# Substitutions in a minibinder against a Neptuniibacter STAS domain

The surface that this binder covered was mostly helical, with a hydrophobic middle made of leucine, isoleucine and glycine. To one side lay a tyrosine, serines and an aspartate, and lysines, arginines and glutamates lined the rim. It belonged to a STAS domain-containing protein from an unclassified Neptuniibacter, and the sequence used may be just one domain of that protein.

Target sequence: MIQTHLNQDNQELTISIGERFDYSIHKAFRDAYRDIKTPRTNIAINLSSTKFIDSSALGMLLIAKEHVENINGKVTLVRPSETALRILKLANFDQLFKVV

Starting binder, 94 residues: SRSLIVRLIRLIIFFLRLLRSGKYDVFEVVEYFIEKLEKYAPDNELVREIFKMIRDDVEDIESEDDDEEDVREYFIDFFEALVSELAKEEDEDD

Predicted starting complex, target first:
Amino acid sequence: MIQTHLNQDNQELTISIGERFDYSIHKAFRDAYRDIKTPRTNIAINLSSTKFIDSSALGMLLIAKEHVENINGKVTLVRPSETALRILKLANFDQLFKVV
Amino acid sequence: SRSLIVRLIRLIIFFLRLLRSGKYDVFEVVEYFIEKLEKYAPDNELVREIFKMIRDDVEDIESEDDDEEDVREYFIDFFEALVSELAKEEDEDD
Repeated sequence: MIQTHLNQDNQELTISIGERFDYSIHKAFRDAYRDIKTPRTNIAINLSSTKFIDSSALGMLLIAKEHVENINGKVTLVRPSETALRILKLANFDQLFKVV
Repeated sequence: SRSLIVRLIRLIIFFLRLLRSGKYDVFEVVEYFIEKLEKYAPDNELVREIFKMIRDDVEDIESEDDDEEDVREYFIDFFEALVSELAKEEDEDD
């Protein structure tokens, strides 16, 4: 459901989200990054396989953003679908996160 | 506007204190926050998005059978993150 990969060459943790990004994965999502405390670690959230995203996921993204910024890293959203991008834009989240 | 953002921050901080106290039922606190949020600016886009985030959370949590302390921790983390972002919006609008 969630997969993680830490690239130590560039200090980037990739969290790959499955088909659904909603509250049902909140513990797994939090656990993916909660113990990362190395300064300047960045987090990439890979949404390339994600078909469904709701407002609960937007809250989870905010929580992750706060964690990463407290260690001076950045959160990037990777390859969101057109539908996910529309939801992000409606909430002005495209201005809060780098989207690639 | 700056005035709305300041009022939202104050409201959220009040509810953070209620959640952290451990004295109140988490769902009762969250539902009360939703009621207050609806009164501030029901047609405001930011308020509507905050309302949707919280309403979706309540609906999903009710179906997941999470224990109360996990739910309390989640809402504390959510409200803390929300205050942090709103405070940045206030600074940037200077």

The binder met this surface with its third helix, its fourth helix and the loop between them. Each effect below reflects a model's judgment of the interface, so structures and outcomes alike were computed rather than measured. In each round, a script made one substitution in the parent sequence, meaning the best design up to that point.

## Round 1: valine in place of Tyr74

With valine in place of Tyr74, on the fourth helix, the binder was predicted to bind far more weakly. The tyrosine had rested against the target's Tyr23 and Ile63, whereas the variant could not be placed on the target with confidence. A short, branched side chain probably could not span that space. Tyrosine stayed.

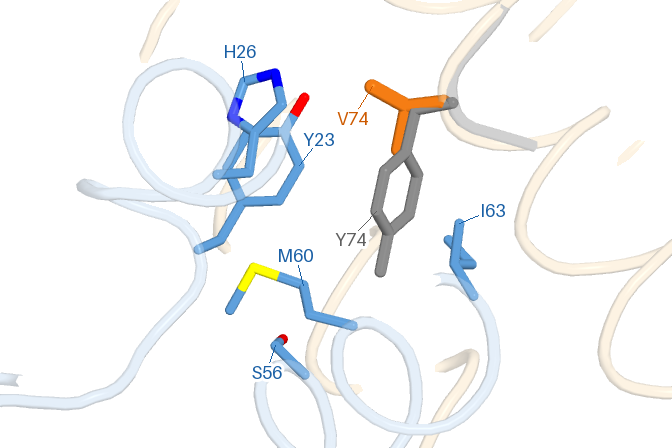
Valine (orange) in place of Tyr74 (gray), with the variant laid onto the parent's pose and target Tyr23, His26, Ser56, Met60 and Ile63 in blue. The close-ups each come from a single predicted structure, whose polar contacts are dashed; the discussion ignores those that don't recur across predictions.

## Round 2: glutamine in place of Glu85

Glutamine in place of Glu85, further along the fourth helix, left predicted affinity about the same. The glutamate had formed a salt bridge with target Lys65 but also sat near the negative Glu69. Glutamine hydrogen-bonded to that lysine, still touched target Leu62 and reached Leu96. Losing an attraction and a repulsion together may have balanced out. The parent sequence was kept.

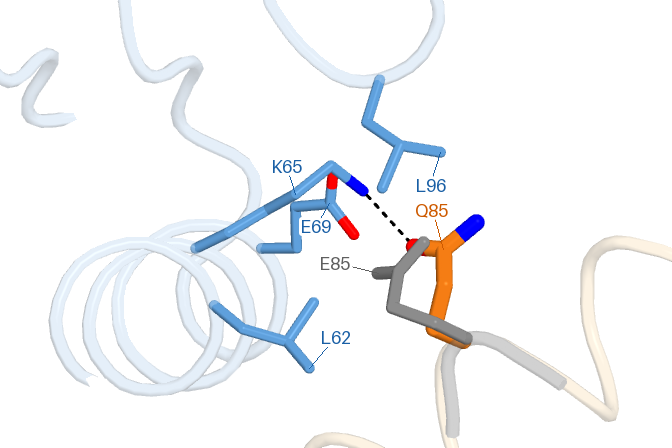
Glutamine in place of Glu85, beside target Leu62, Lys65, Glu69 and Leu96.

## Round 3: methionine in place of Tyr74

Methionine in place of Tyr74 was expected to reduce affinity. No reliable binding arrangement emerged to compare with the tyrosine's packing against target Tyr23 and Ile63. Methionine is long and hydrophobic, which may explain why it cost less than valine, but a flexible chain apparently made a poor substitute for a flat ring. It was dropped.

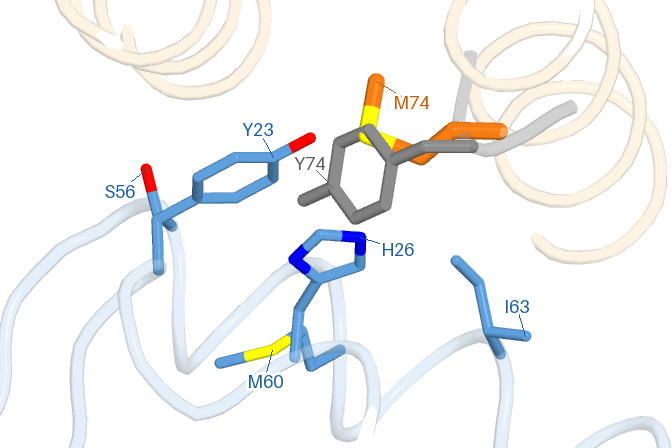
Methionine in place of Tyr74, with target Tyr23, Met60 and Ile63.

## Round 4: threonine in place of Asp57

Threonine in place of Asp57, on the third helix, gave a design predicted to bind much more tightly. The aspartate had hydrogen-bonded to target Ser56. Threonine instead leaned on target Tyr23, and the binder's Asp66 gained a hydrogen bond to target His26.

A carboxylate is costly to pull out of water, and this one sat among other acids, so a small neutral side chain may have been worth more than the lost hydrogen bonding. This variant became the parent sequence.

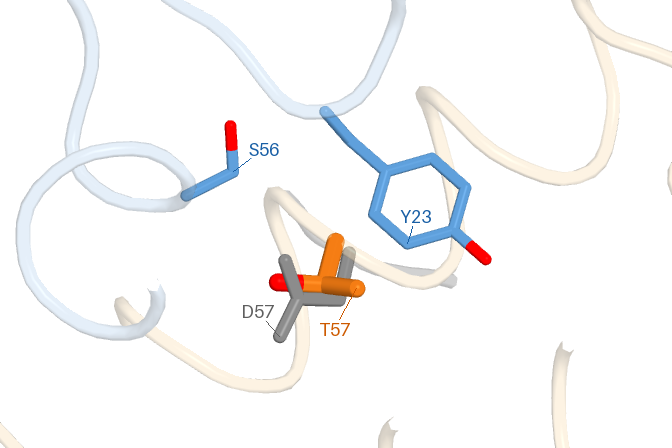
Threonine in place of Asp57, next to target Tyr23 and Ser56.

## Round 5: tyrosine in place of Phe78

Tyrosine in place of Phe78, on the fourth helix, made no appreciable difference to modelled binding. Either ring lay over target Gly59 and Ile63, and the added hydroxyl found no hydrogen-bond partner on the target. The binder's Glu80 was no longer close to target Glu66, without evident benefit. Phenylalanine was retained.

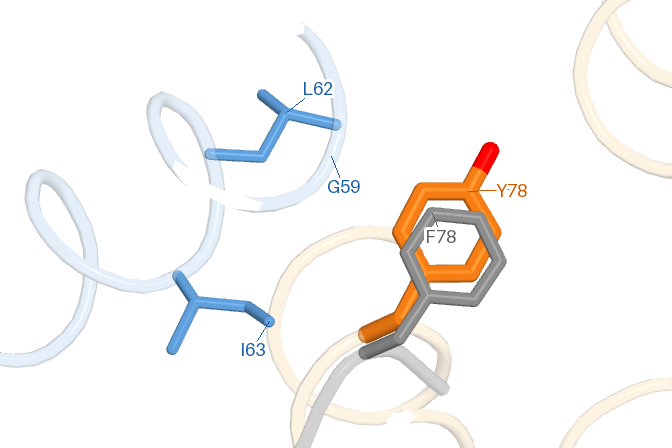
Tyrosine in place of Phe78, with target Gly59, Leu62 and Ile63.

## Round 6: isoleucine in place of Asp60

Isoleucine in place of Asp60, on the third helix, was expected to enhance affinity. The aspartate had touched target Tyr23 and hydrogen-bonded to Ser56, but it also sat close to the target's Asp22 and Asp54. Isoleucine settled against Asp54 with no charge to repel it. Relief of that repulsion plausibly outweighed the lost hydrogen bond. The substitution was carried forward alongside Thr57.

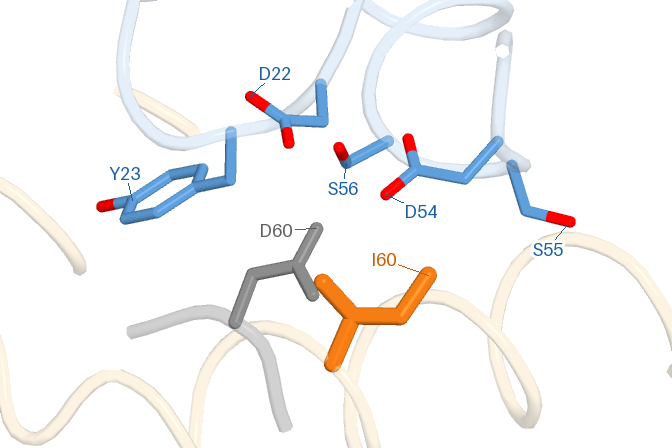
Isoleucine in place of Asp60, among target Asp22, Tyr23, Asp54 and Ser56.

## Round 7: arginine in place of Glu80

Arginine in place of Glu80, on the fourth helix, made the design more likely to bind, by the model. The glutamate had faced a like charge in target Glu66. Arginine lay against that same residue and formed a salt bridge with it, so turning a repulsion into an attraction was the likely source of the gain. Arg80 joined the parent sequence.

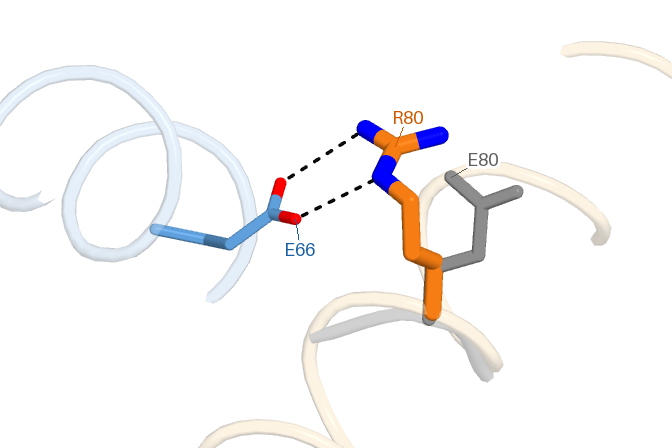
Arginine in place of Glu80, opposite target Glu66.

## Round 8: phenylalanine in place of Ile61

The variant with phenylalanine in place of Ile61, on the third helix, was predicted to bind more weakly. Isoleucine had touched target Tyr23, and the ring reached both Tyr23 and Ser56. However, binder Asp66 lost its hydrogen bond to that tyrosine, and binder Asp70 no longer packed against target Lys27. The extra bulk seemed to disturb neighboring contacts, and isoleucine stayed.

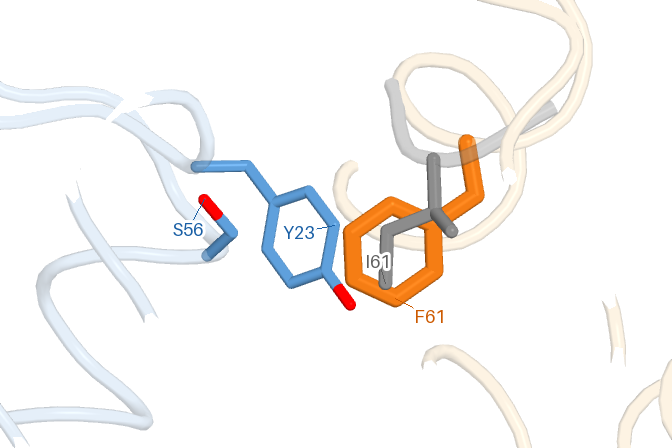
Phenylalanine in place of Ile61, near target Tyr23 and Ser56.

## Round 9: tryptophan in place of Lys88

Predicted affinity held steady with tryptophan in place of Lys88, late in the fourth helix. The lysine had paired with target Glu69 while lying near the positive Lys65, and tryptophan only grazed Glu69. The lysine's mixed electrostatics may have contributed little overall, and the large ring found almost nothing to cover. It was not adopted.

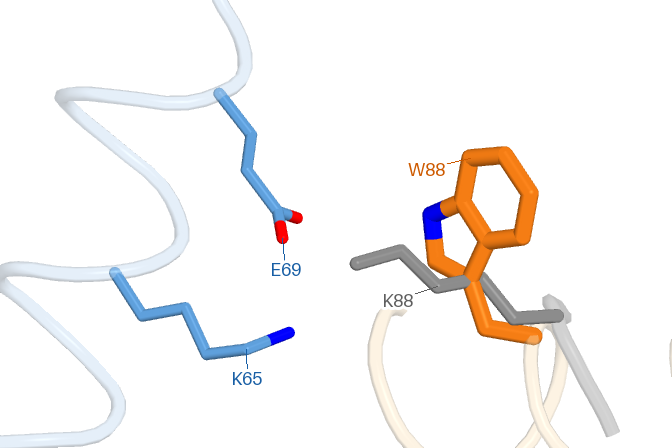
Tryptophan in place of Lys88, with target Lys65 and Glu69.

## Round 10: glutamine in place of Glu64

Glutamine in place of Glu64, in the binder's connecting loop, was expected to leave affinity essentially unchanged. These similarly sized side chains both rested on target Tyr23, which suggested that the contact did not depend on charge. The parent sequence kept its glutamate.

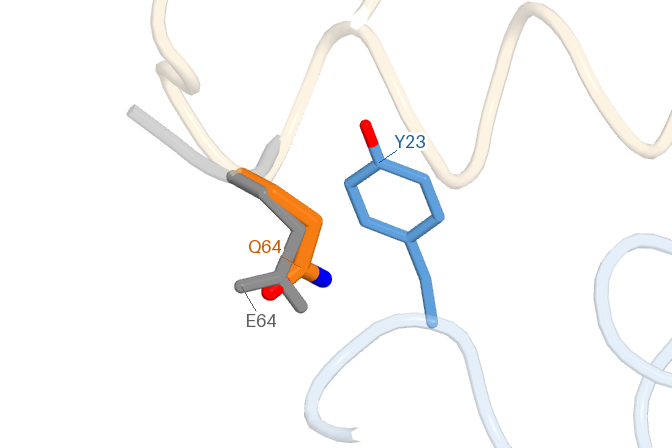
Glutamine in place of Glu64, beside target Tyr23.

## Round 11: leucine in place of Phe78

With leucine in place of Phe78, the design was about as likely to bind as before, by the model. Leucine covered target Gly59 as the ring had. Elsewhere, binder Asp56 gained a hydrogen bond to target Ser55, while binder Met53 lost touch with target Leu58. Glycine leaves a shallow hollow on a helix, and filling it apparently did not require an aromatic ring. The substitution was not kept.

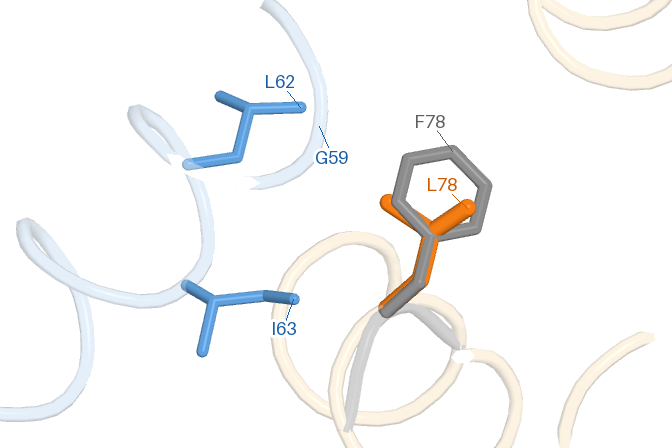
Leucine in place of Phe78, near target Gly59, Leu62 and Ile63.

## Round 12: phenylalanine in place of Tyr74

Phenylalanine in place of Tyr74 had little effect on predicted binding. In this parent sequence, the tyrosine touched target Tyr23 and Ile63 and hydrogen-bonded to the backbone of Ser56. Phenylalanine gave up that bond, kept the packing and added target Met60. Binder Thr57 also gained a hydrogen bond to the backbone of target Ser55, while binder Met53 came away from target Leu58.

Set beside valine and methionine, this suggested that the ring mattered more than its hydroxyl. Tyrosine remained.

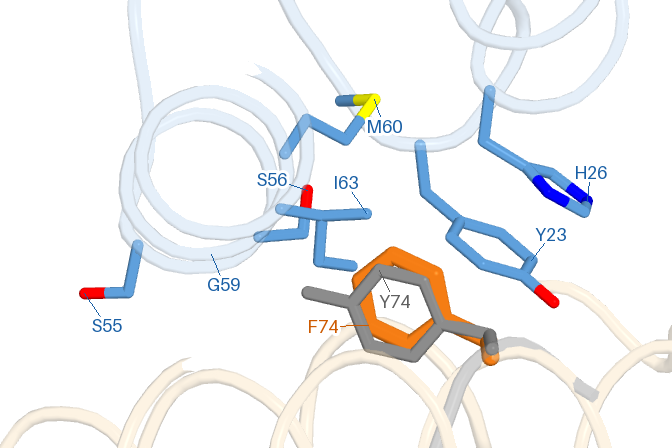
Phenylalanine in place of Tyr74, among target Tyr23, Ser56, Met60 and Ile63.

## Round 13: glutamine in place of Glu49

Glutamine in place of Glu49, on the third helix, was neutral for computed affinity. Either residue merely brushed target Asn92 at the edge of the interface, so there was probably little to gain or lose. The parent sequence stood.

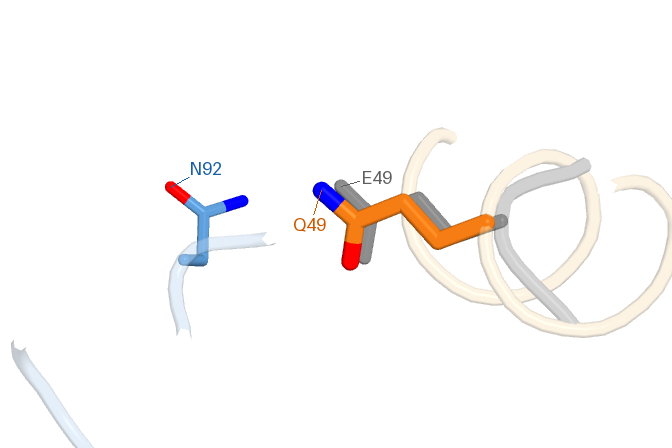
Glutamine in place of Glu49, next to target Asn92.

## Round 14: valine in place of Ile61

A binder with valine in place of Ile61 was predicted to bind about as tightly as the parent sequence. Valine preserved the contact with target Tyr23. Binder Thr57 picked up a hydrogen bond to the target's Ser55 backbone, and binder Met53 lost target Leu58. The position seemed to tolerate a slightly smaller side chain better than a bulky ring. Isoleucine was retained.

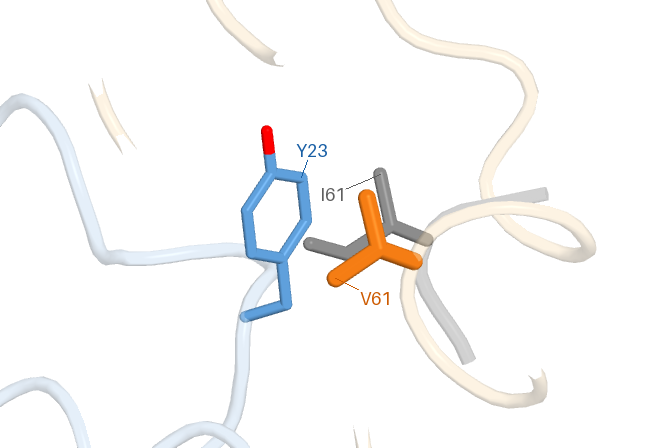
Valine in place of Ile61, with target Tyr23.

## Round 15: serine in place of Tyr74

Serine in place of Tyr74 was expected to reduce affinity sharply. The tyrosine had engaged target Tyr23, Ile63 and the Ser56 backbone, but the model found no dependable placement for the variant. Serine offers a hydroxyl without the reach or broad nonpolar face of a ring, so the result again pointed to aromatic packing. It was discarded.

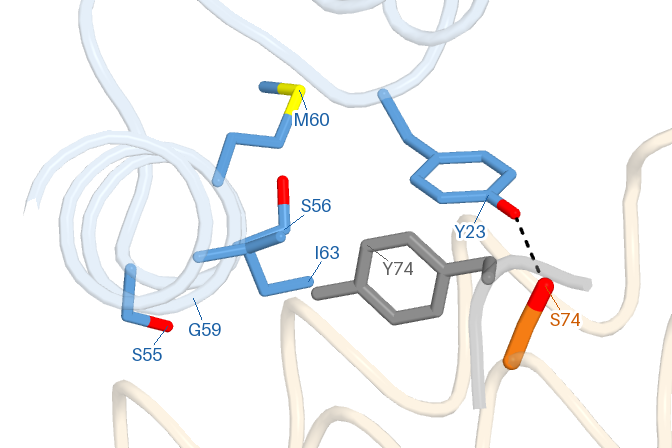
Serine in place of Tyr74, near target Tyr23, Ser56, Met60 and Ile63.

## Round 16: glutamate in place of Met53

Glutamate in place of Met53, on the third helix, left the design less likely to bind, by the model. Methionine had lain against target Leu58, whereas glutamate hydrogen-bonded to target Ser55. Binder Phe78 also gained a contact with target Leu62. These additions apparently did not repay the cost of putting a charge beside a hydrophobic patch. Methionine stayed.

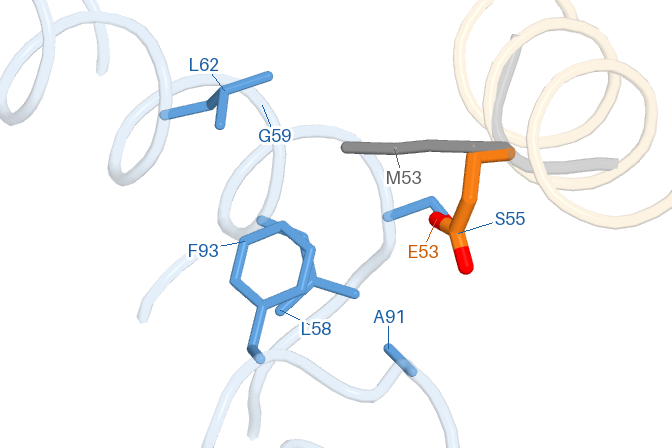
Glutamate in place of Met53, with target Ser55, Leu58, Leu62 and Phe93.

## Round 17: threonine in place of Glu64

Threonine in place of Glu64 produced no clear shift in predicted affinity. The shorter side chain touched target Tyr23 as glutamate and glutamine had, so this loop position appeared to accept a range of polar residues. It was not carried forward.

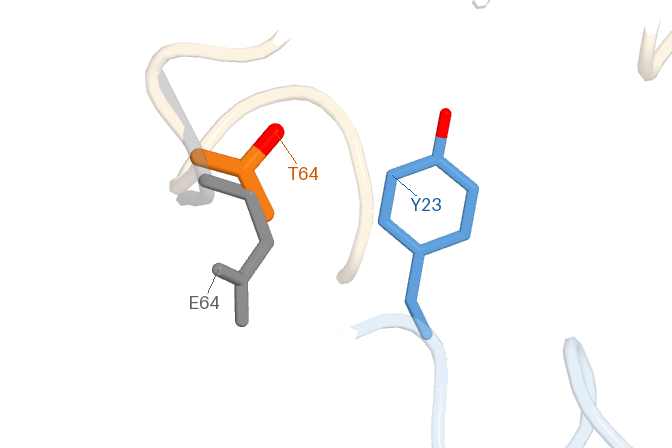
Threonine in place of Glu64, beside target Tyr23.

## The design with Thr57, Ile60 and Arg80

The best design overall came from round 7 and carried threonine in place of Asp57, isoleucine in place of Asp60 and arginine in place of Glu80. It was predicted to bind far more tightly than the starting binder, and its interface was modelled with confidence.

Final sequence: SRSLIVRLIRLIIFFLRLLRSGKYDVFEVVEYFIEKLEKYAPDNELVREIFKMIRDTVEIIESEDDDEEDVREYFIDFFRALVSELAKEEDEDD

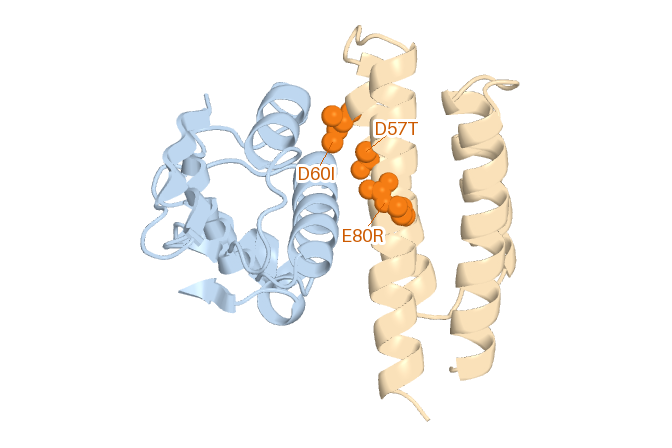
The whole final complex, with the target in pale blue, the binder in pale orange and the substituted Thr57, Ile60 and Arg80 side chains as orange spheres.

## What this target wanted from a binder

The predictions favored an aromatic ring at binder position 74, spanning target Tyr23 and Ile63. Tyrosine and phenylalanine both served. Around that ring, they favored nonpolar packing: methionine at 53 against target Leu58, isoleucine or valine at 61 against target Tyr23, and phenylalanine, tyrosine or leucine at 78 over target Gly59.

Every predicted gain came from replacing an acidic binder residue. The model preferred neutral threonine at 57 and isoleucine at 60, facing the target's Tyr23, Asp54 and Ser56, even at the expense of hydrogen bonds. At 80 it preferred a positive arginine opposite target Glu66. Removing an acid was no general remedy, since it changed little at 49, 64 and 85. The binder's Asp66 and Asp70 also formed salt bridges with target Lys27, as did Glu73 with target Arg30 and Arg34, though their importance went untested.

The choices to avoid, according to these predictions, were a small or flexible nonaromatic side chain at 74, a bulky ring at 61, and a negative charge at 53, 57, 60 or 80.